Scientist: Which surface of the target, a ribbon-helix-helix domain-containing protein from an unclassified Tardiphaga, does this antibody Fv cover?

Colleague: A largely helical face, with exposed acidic side chains beside a hydrophobic patch. Every structure and binding outcome here comes from evaluating computer models, and none is measured.

Scientist: The target sequence is: MEKHAVKKRSVVVSGRRTSVSLEDRFWDSLRTIAEAEGKTIGVFVSEIHARGDAVNLSSAIRISILDYVQQKGFDQWRNAMRSPAAVAGAPN

The starting design is: VH: EVQLVESGPALVKPTQTLTLTCSFSGFDPDYKYLGISWIRQPPGKALEWLALIATNYDSTYITYSSSLKTRLTISKDTSKSQVVLTMTNMDPVDTATYYCARVFALGNLLLAMMYLWGRGTLVTVSS VL: QPVLTQPPSASGTPGQRVTISCSGSSSNIGAFSVSWYQQVPGTAPKLLIYGNSDRRSGVPDRFSGSKSATSASLAISGLQSEDEADYYCAALDNSVGLTIVFGGGTKLTVL

Predicted structure:
């Protein structure tokens, strides 16, 4: 089986069972974010679905995960760019 | 529902090594993103962070409190859904409630975000 | 001394607004997001706020967080008796490798 194969996953969205097609890394990321937010996968996916237009749900999930990582990681990226050696005088 | 339970001895003598286990359930054993942090709290005092271990598919990241790092070792046993902390050379000042907590780690993104805590276990260090 | 500085105590009357400060440095709050925890005596801490201002699901919207420069603030509006607890801030710190640091805690009393 390929490392990044797209797999069908069953989720409940707004009381209806549906299927999304996600690679393991996106599925595992979705589960991790939902857990950290204190939400079930179904609730989190329902919120993603409610924000999007009529586009593919699997695509909406991938975009939401990317946005989440970019937004939450902004401080880490900014810090690395400003002064990657800002603590160069600090010993390990 | 995800659950964390700390286990270990309630009483440790000075100089002994403390071994604590964080057991977690409600996770898929093949779950690839796991972040666990240990935090302690002496009676009536502030929270003190000890260590974390975060795994991401092919990599593991470990970091320790700078003041305690020579006494601490954290490791993971994914086959048992457990994280283990050892702390050497225990002293009465190490008497505290010890917590394990899920910490947010997603790929290279780490947040100081302990979003699910165990109930804690009191460890008393006394002769 | 804790790396992050909080007032040791705070108080308010029911219905009022209370703020709890958390003062850090460029190596922690200046570089990384802040989280806030509530601890009712005898219980484990509970995450309220992460990412400076994001509430975890189930946390009332009367709890809010903010950050400016190297300081963070937790605000509690419409104060209720059940808000009486200890409150802790936390952040990553990169001064000596990447670690987590907590504030010293603030005991909130509802009068």
């Amino acid at each position: 089986m390929e490392k990044h194969a797209v797999k069908k996953r069953s989720v409940v969205v707004s009381g209806r069972r549906t299927s999304v097609s996600l690679e393991d890394r996106f599925w595992d990321s979705l589960r991790t974010i939902a857990e950290a937010e204190g939400k079930t996968i179904g609730v989190f996916v329902s919120e993603i679905h409610a924000r999007g237009d009529a586009v593919n749900l699997s695509s909406a999930i991938r975009i939401s995960i990317l946005d989440y990582v970019q937004q939450k990681g902004f401080d880490q990226w900014r810090n690395a760019m400003r002064s990657p050696a800002a603590v160069a005088g600090a010993p390990n | 529902e995800v659950q964390l339970v700390e286990s270990g001895p309630a009483l440790v003598k000075p100089t002994q090594t403390l071994t604590l286990t964080c057991s977690f359930s409600g996770f898929d054993p093949d779950y690839k993103y796991l972040g666990i942090s240990w935090i302690r709290q002496p009676p009536g005092k502030a929270l003190e962070w000890l260590a974390l271990i975060a795994t991401n598919y092919d990599s593991t990241y470990i970091t320790y409190s700078s003041s305690l790092k020579t006494r601490l070792t954290i490791s993971k046993d994914t086959s048992k859904s457990q994280v283990v902390l050892t702390m050497t050379n225990m002293d009465p000042v190490d008497t505290a409630t010890y917590y394990c907590a899920r910490v947010f780690a997603l790929g290279n993104l780490l947040l100081a975000m302990m979003y699910l805590w165990g109930r804690g276990t009191l460890v008393t260090v006394s002769s | 001394q804790p790396v992050l500085t909080q007032p040791p105590s705070a108080s308010g009357t029911p219905g009022q607004r209370v703020t709890i400060s958390c003062s850090g440095s460029s190596s922690n709050i200046g570089a990384f997001s802040v989280s806030w925890y509530q601890q009712v005596p005898g219980t484990a801490p509970k995450l309220l706020i992460y990412g400076n201002s994001d509430r975890r699901s189930g946390v009332p919207d009367r709890f809010s967080g903010s950050k400016s420069a190297t300081s963070a603030s937790l605000a509690i509006s419409g104060l209720q008796s059940e808000d009486e607890a200890d409150y802790y801030c936390a952040a990553l710190d990169n001064s000596v490798g990447l670690t987590i640091v907590f504030g010293g805690g603030t005991k909130l009393t509802v009068l």

Numbering runs sequentially along each chain. H: and L: mark the heavy and light chains, and unprefixed residues are the target's. Each step is compared with the parent, the best design so far.

Take H:Tyr31Lys, H:Leu106Met and L:Ala31Asn. In CDR-H1, H:Tyr31 touches Arg31 and hydrogen-bonds to Thr32. In CDR-H3, H:Leu106 rests on Ser29, Thr32 and Ile33, while L:Ala31 in CDR-L1 meets Asn79. Do these changes improve recognition?

Colleague: Yes, predicted recognition improves, and this becomes the parent. The new residues keep those contacts, H:Lys31 adds Asp28, and H:Phe104 reaches Thr32. Lysine may suit the acidic neighbor, and flexible methionine may fit the helix well, but no change can take sole credit.

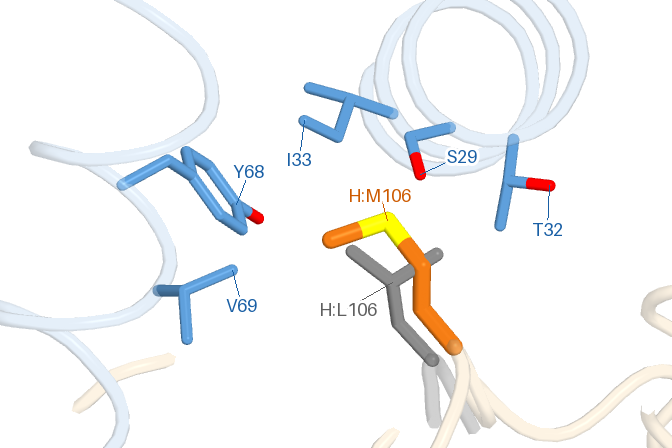
H:Leu106Met near Ser29, Thr32 and Ile33, with the old side chain gray, the new one orange and target residues blue. In every panel, a dashed line is a polar contact in that particular model; the text follows the consensus of the predictions, so the two can differ.

Scientist: H:Lys31 holds those contacts, the backbone of H:Lys32 bonds to Asp28, and L:Arg56 in CDR-L2 bonds to the backbone of Glu35 and Ala36 while touching Glu37. Evaluate H:Lys31Ser, H:Lys32Tyr and L:Arg56Tyr: better, worse or equivalent?

Colleague: A much worse binder, as modelled. Both new heavy-chain residues only graze Asp28, and L:Tyr56 lies against Glu37 and Gly38 without arginine's hydrogen bonds. Removing positive charges from beside an acidic surface probably hurts.

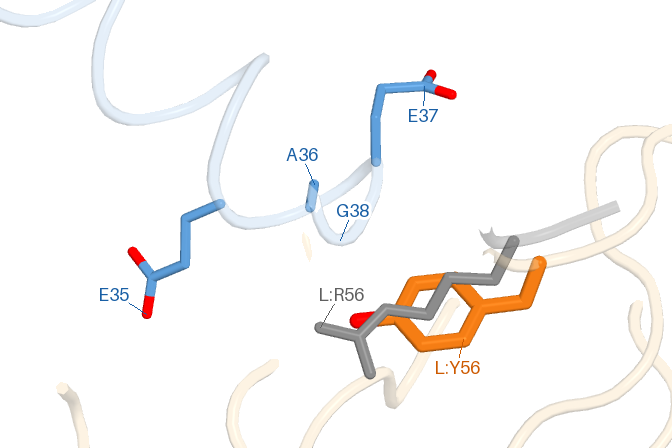
L:Arg56Tyr beside Glu35, Ala36, Glu37 and Gly38.

Scientist: H:Asp28 forms a salt bridge with Arg31, H:Tyr61 in CDR-H2 has no stable contact, and L:Asn31 touches Asn79. Should H:Asp28Glu, H:Tyr61Arg and L:Asn31Glu count as a gain of binding?

Colleague: No, the predicted effect is about neutral, so the parent stays. H:Glu28 preserves the bridge, H:Arg61 finds no lasting partner, and L:Glu31 brushes Asp75, Arg78 and Asn79. Little of substance seems to be traded.

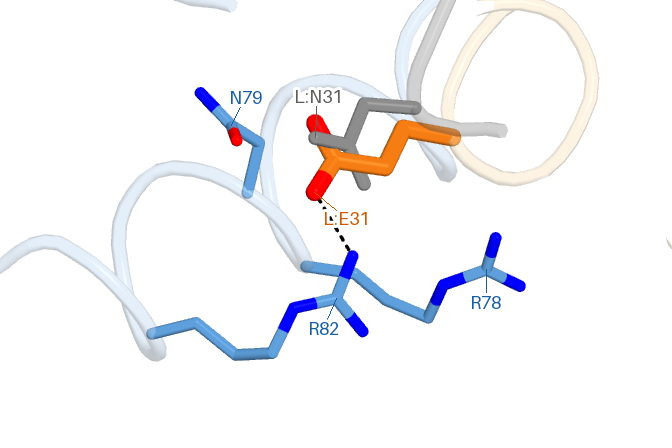
L:Asn31Glu near Arg78, Asn79 and Arg82.

Scientist: In CDR-H3, H:Arg102 pairs with Glu35, and H:Phe104 covers Thr32, Ile33, Ala36 and Tyr68. Can I order H:Arg102Asp with H:Phe104Val without worrying about losing binding?

Colleague: No, binding is expected to drop sharply, and no reliable pose emerges. Aspartate would presumably repel Glu35, and valine would fill less of the hydrophobic patch.

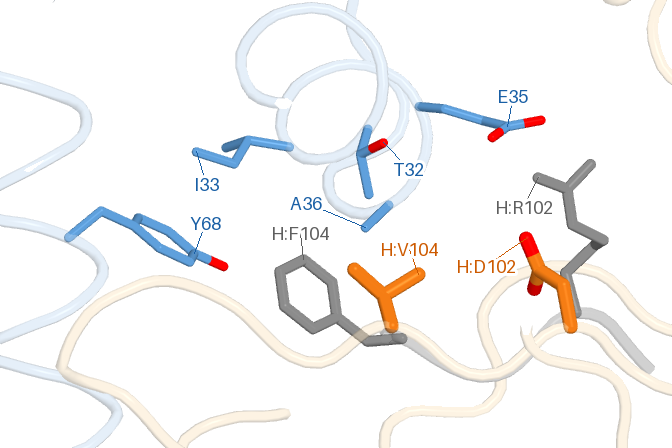
H:Phe104Val and H:Arg102Asp laid onto the parent's pose, near Thr32, Ile33, Glu35, Ala36 and Tyr68.

Scientist: H:Tyr57 in CDR-H2 lies along Asp24, Arg25 and Asp28, bonding to Asp28 and the Asp24 backbone. L:Leu92 in CDR-L3 has no regular partner. Do H:Tyr57Leu and L:Leu92Lys improve recognition?

Colleague: No, predicted recognition worsens. H:Leu57 just skims Arg25. L:Lys92 gains a hydrogen bond to the backbone of Asn92, which apparently cannot make up for losing tyrosine's ring and hydroxyl.

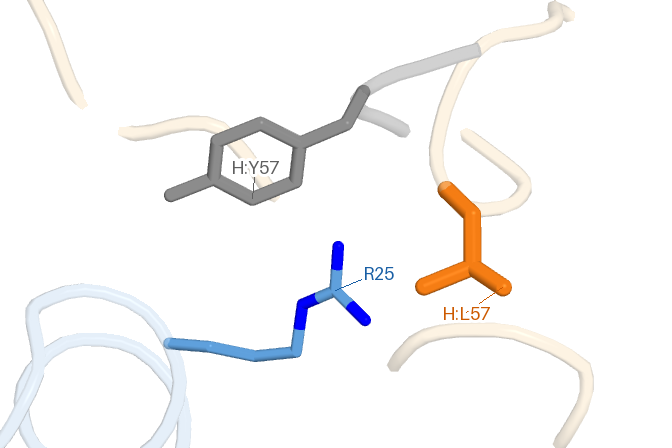
H:Tyr57Leu near Arg25, with the parent laid onto the new pose.

Scientist: H:Tyr61 is still free, H:Phe104 covers its patch, and H:Leu111 in CDR-H3 leans on Lys72. How do you rate H:Tyr61Asp, H:Phe104Arg and H:Leu111Met?

Colleague: Far worse in predicted binding, with no dependable pose. Putting a charge on the hydrophobic patch is a plausible cause, though the other changes may contribute.

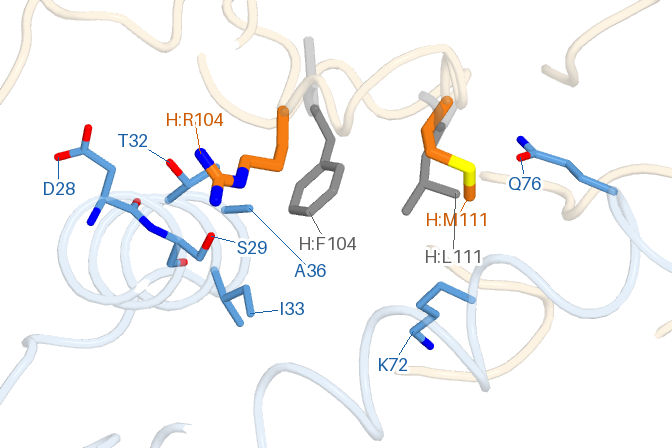
H:Phe104Arg and H:Leu111Met laid onto the parent's pose, near Thr32, Ile33, Ala36 and Lys72.

Scientist: Is H:Leu111Glu with H:Tyr115Arg and L:Asn94Lys a gain-of-binding variant? H:Leu111 meets Lys72, H:Tyr115 in CDR-H3 bonds to Glu35 and touches Ala36, and L:Asn94 in CDR-L3 grazes Asn79.

Colleague: No, it is predicted to lose a great deal of binding, and its placement is uncertain. Opposite charges look inviting beside Lys72 and Glu35, but may not replace the packing of leucine and tyrosine.

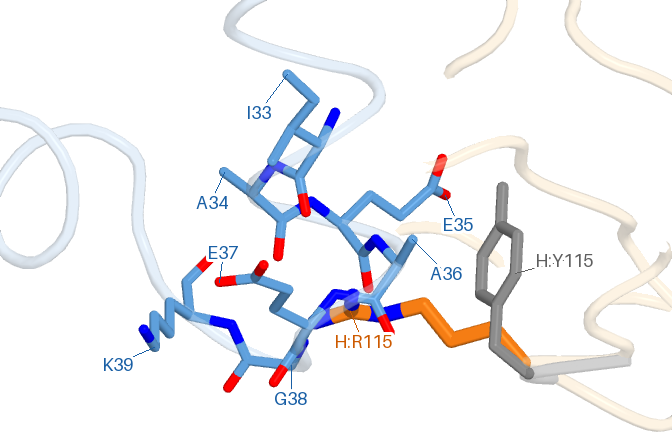
H:Tyr115Arg laid onto the parent's pose, near Glu35, Ala36 and Glu37.

Scientist: H:Leu111 still rests on Lys72, and L:Ser95 in CDR-L3 makes no consistent contact. Can I order H:Leu111Ser with L:Ser95Gly without risking binding?

Colleague: Yes, binding is expected to improve, and this is the new parent. The pose shifts: H:Ser111 meets Phe74, L:Gly95 brushes Ser83 and Pro84, H:Ala54 and H:Tyr61 reach Trp77, and H:Val2 reaches Glu35. Some contacts go, including H:Phe104 with Ile33, H:Leu109 with Lys72 and the H:Leu110 backbone bond to Gln76. Smaller residues may let the stretch from Phe74 to Trp77 settle in, though their separate roles are unknown.

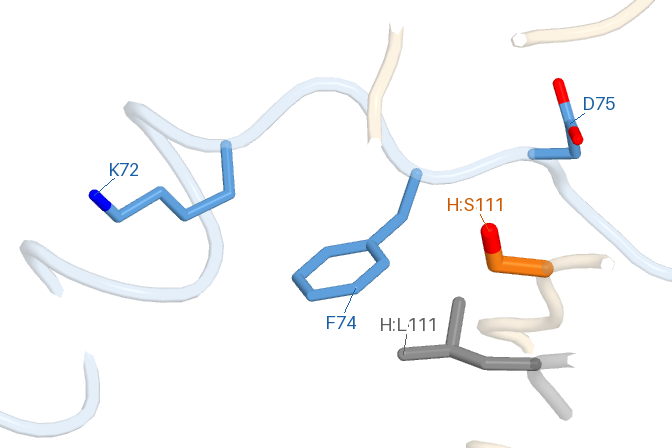
H:Leu111Ser beside Lys72, Phe74 and Asp75.

Scientist: Now H:Leu52 in CDR-H2 grazes Trp77, while H:Leu110 in CDR-H3 packs against it and pairs backbones with Asp75. L:Arg56 keeps its bonds to Glu35 and Ala36. Do H:Leu52Val, H:Leu110Tyr and L:Arg56Met improve recognition?

Colleague: No, predicted recognition is far poorer, with no trustworthy pose. Tyrosine may crowd Trp77, and methionine cannot donate arginine's hydrogen bonds.

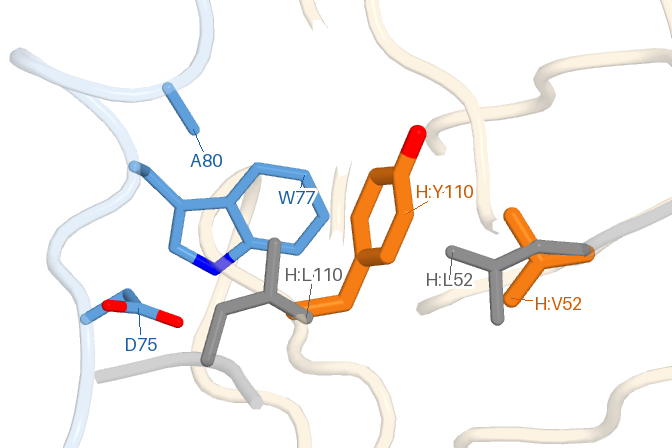
H:Leu110Tyr and H:Leu52Val laid onto the parent's pose, near Asp75, Trp77 and Ala80.

Scientist: In CDR-L1, L:Ser27 skims Pro84, and L:Ser33 hydrogen-bonds to Asp75 and the Gly73 backbone. Are L:Ser27Asp and L:Ser33Asp together better, worse or equivalent?

Colleague: Much worse, by prediction. L:Asp27 has no stable contact, and L:Asp33 only brushes Lys72, Gly73 and Phe74. L:Tyr50 also loses Tyr68 and Phe74, and L:Asp54 its packing against Lys72. Aspartate lacks serine's hydroxyl donor and probably repels Asp75.

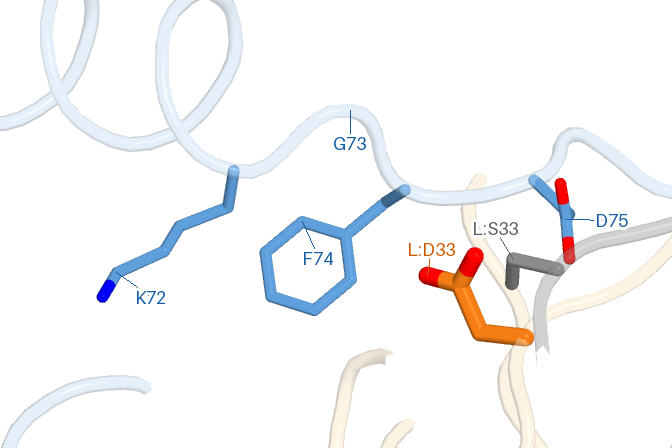
L:Ser33Asp near Lys72, Gly73, Phe74 and Asp75.

Scientist: H:Phe104 now contacts Thr32, Ala36, Tyr68 and Phe74, and H:Asn108 in CDR-H3 pairs backbones with Trp77. Does H:Phe104Trp with H:Asn108Trp gain binding?

Colleague: No, the predicted loss is large, and the model finds no convincing pose. Tryptophans may be too bulky for a loop already so closely surrounded.

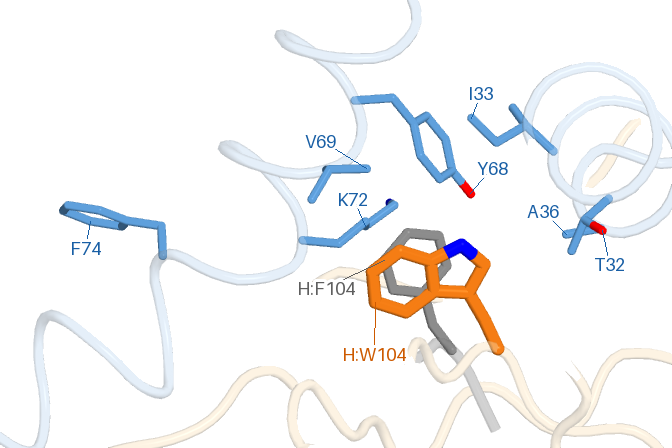
H:Phe104Trp among Thr32, Ala36, Tyr68 and Phe74.

Scientist: H:Tyr61 touches Trp77. The framework residue L:Tyr50 bonds to Glu37 and Tyr68 and rests against Lys72 and Phe74, while L:Arg56 holds the backbone of Glu35 and Ala36. Can I safely order H:Tyr61Phe, L:Tyr50Phe and L:Arg56Phe?

Colleague: No, predicted binding falls steeply, and the pose is unresolved. Phenylalanine offers a ring but no side-chain hydrogen bonds, which probably matters at both light-chain positions.

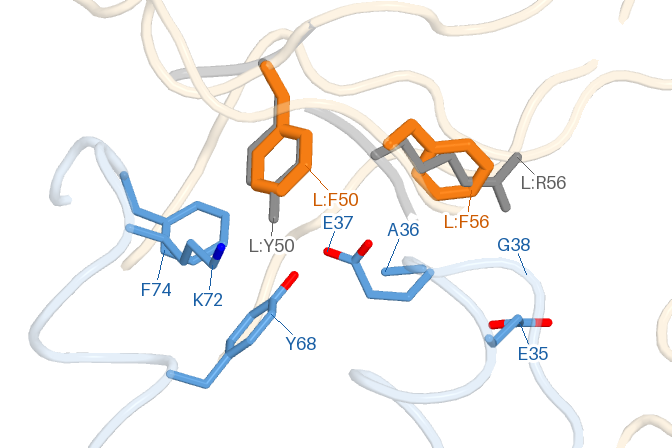
L:Tyr50Phe and L:Arg56Phe laid onto the parent's pose, near Glu35, Ala36, Glu37 and Tyr68.

Scientist: H:Asn108 pairs with Trp77, H:Ser111 touches Phe74, and L:Arg56 bonds as before. Do H:Asn108Gly, H:Ser111Leu and L:Arg56Tyr improve recognition?

Colleague: No, modelled recognition worsens greatly. H:Gly108 merely grazes Gln76, and L:Tyr56 lies on Ala36, Glu37 and Gly38 without the hydrogen bonds. The pose shifts, H:Leu111 and H:Leu109 return to Lys72, and H:Ala54 and H:Tyr61 leave Trp77. This suggests that leucine at H:111 favors the earlier arrangement, though it isn't tested alone.

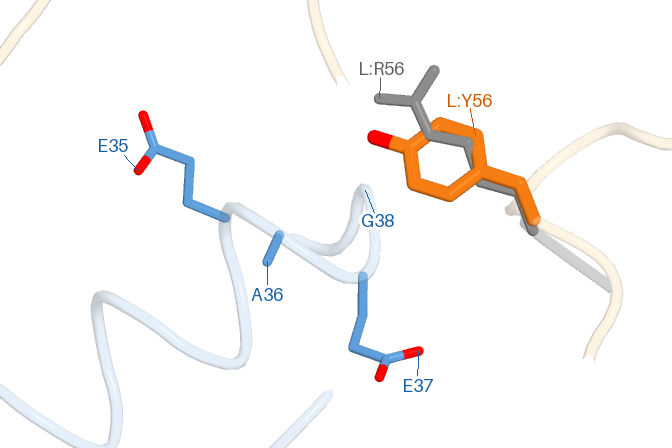
L:Arg56Tyr near Glu35, Ala36, Glu37 and Gly38, with the parent laid onto the new pose.

Scientist: H:Lys32 touches Asp28, H:Leu109 rests on Val69 and Phe74, and H:Leu110 engages Asp75 and Trp77. What is the verdict on H:Lys32Tyr, H:Leu109Phe and H:Leu110Phe?

Colleague: A far weaker predicted binder. H:Tyr32 scarcely reaches Asp28, H:Phe109 trades Val69 for Gln76 and Trp77, and H:Phe110 only skims Phe74 and Gln76. The light chain gains some contacts, but the backbone pairings with Asp75 and Trp77 disappear, as does the packing of H:Ala54 and H:Tyr61. The larger rings may displace that target segment.

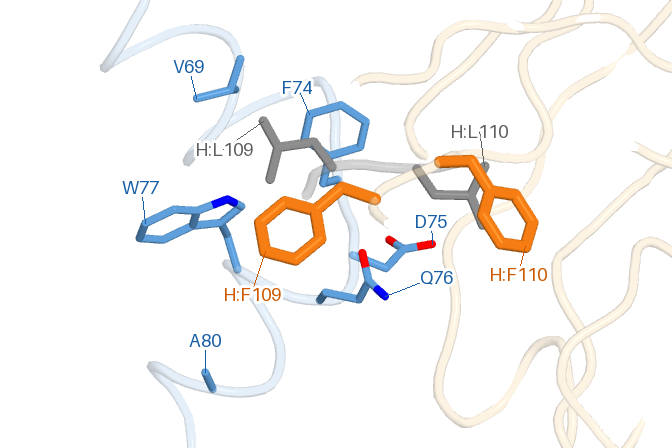
H:Leu109Phe and H:Leu110Phe near Val69, Phe74, Asp75, Gln76 and Trp77.

Scientist: H:Leu110 pairs backbones with Asp75 and touches Trp77, and L:Gly51 in CDR-L2 brushes Gly73. Should H:Leu110Pro with L:Gly51Leu count as a gain?

Colleague: No, a heavy loss of binding is predicted, with no credible pose. Proline restricts the backbone and lacks an amide hydrogen, so it may break the pairing. Leucine may also crowd Gly73.

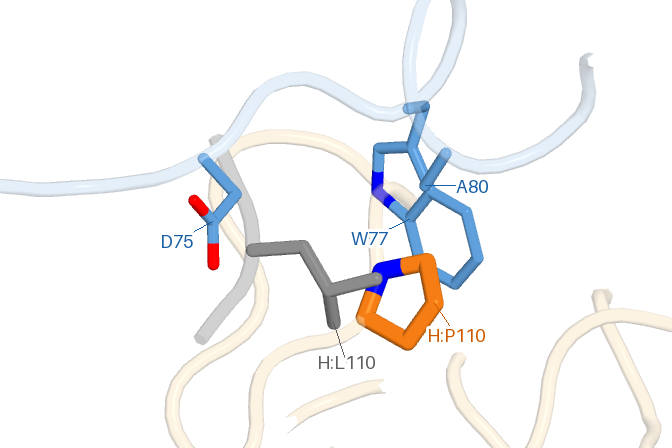
H:Leu110Pro laid onto the parent's pose, near Asp75, Trp77 and Ala80.

Scientist: Which design comes out best overall?

Colleague: The one carrying H:Tyr31Lys, H:Leu106Met, H:Leu111Ser, L:Ala31Asn and L:Ser95Gly. It is predicted to bind far better than the start, with moderate confidence in its interface.

Its sequence is: VH: EVQLVESGPALVKPTQTLTLTCSFSGFDPDKKYLGISWIRQPPGKALEWLALIATNYDSTYITYSSSLKTRLTISKDTSKSQVVLTMTNMDPVDTATYYCARVFAMGNLLSAMMYLWGRGTLVTVSS VL: QPVLTQPPSASGTPGQRVTISCSGSSSNIGNFSVSWYQQVPGTAPKLLIYGNSDRRSGVPDRFSGSKSATSASLAISGLQSEDEADYYCAALDNGVGLTIVFGGGTKLTVL

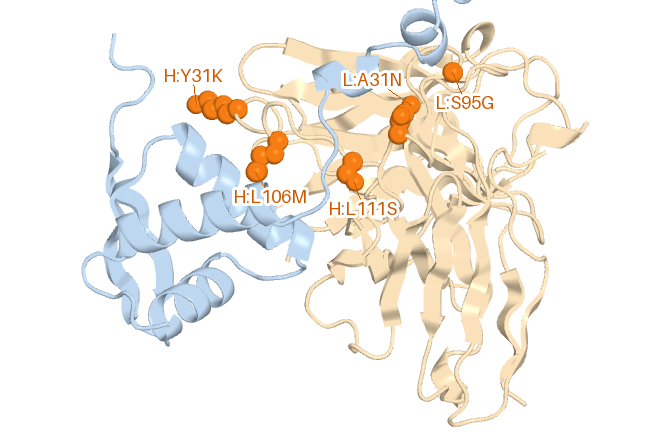
The whole final complex, with the target pale blue, the binder pale orange and side chains that differ from the start as orange spheres.

Scientist: So what does this target want from a binder?

Colleague: Since the changes come in groups, each position's role is an inference. The predictions favor a hydrophobic CDR-H3 of the right size: phenylalanine at H:104 and methionine at H:106 over the patch around Thr32, and leucines at H:109 and H:110 against Phe74 and Trp77. They favor small residues at H:111 and L:95, with backbone pairing to Asp75 and Trp77 intact.

The acidic sites appear to want donors: H:Tyr57 for Asp28, H:Arg102 and H:Tyr115 for Glu35, L:Tyr50 for Glu37 and L:Ser33 for Asp75, with L:Arg56 holding the backbone of Glu35 and Ala36. The models argue against stripping those donors, placing acids opposite Glu35 or Asp75, putting charge on the hydrophobic patch, or adding larger rings or proline to the middle of CDR-H3.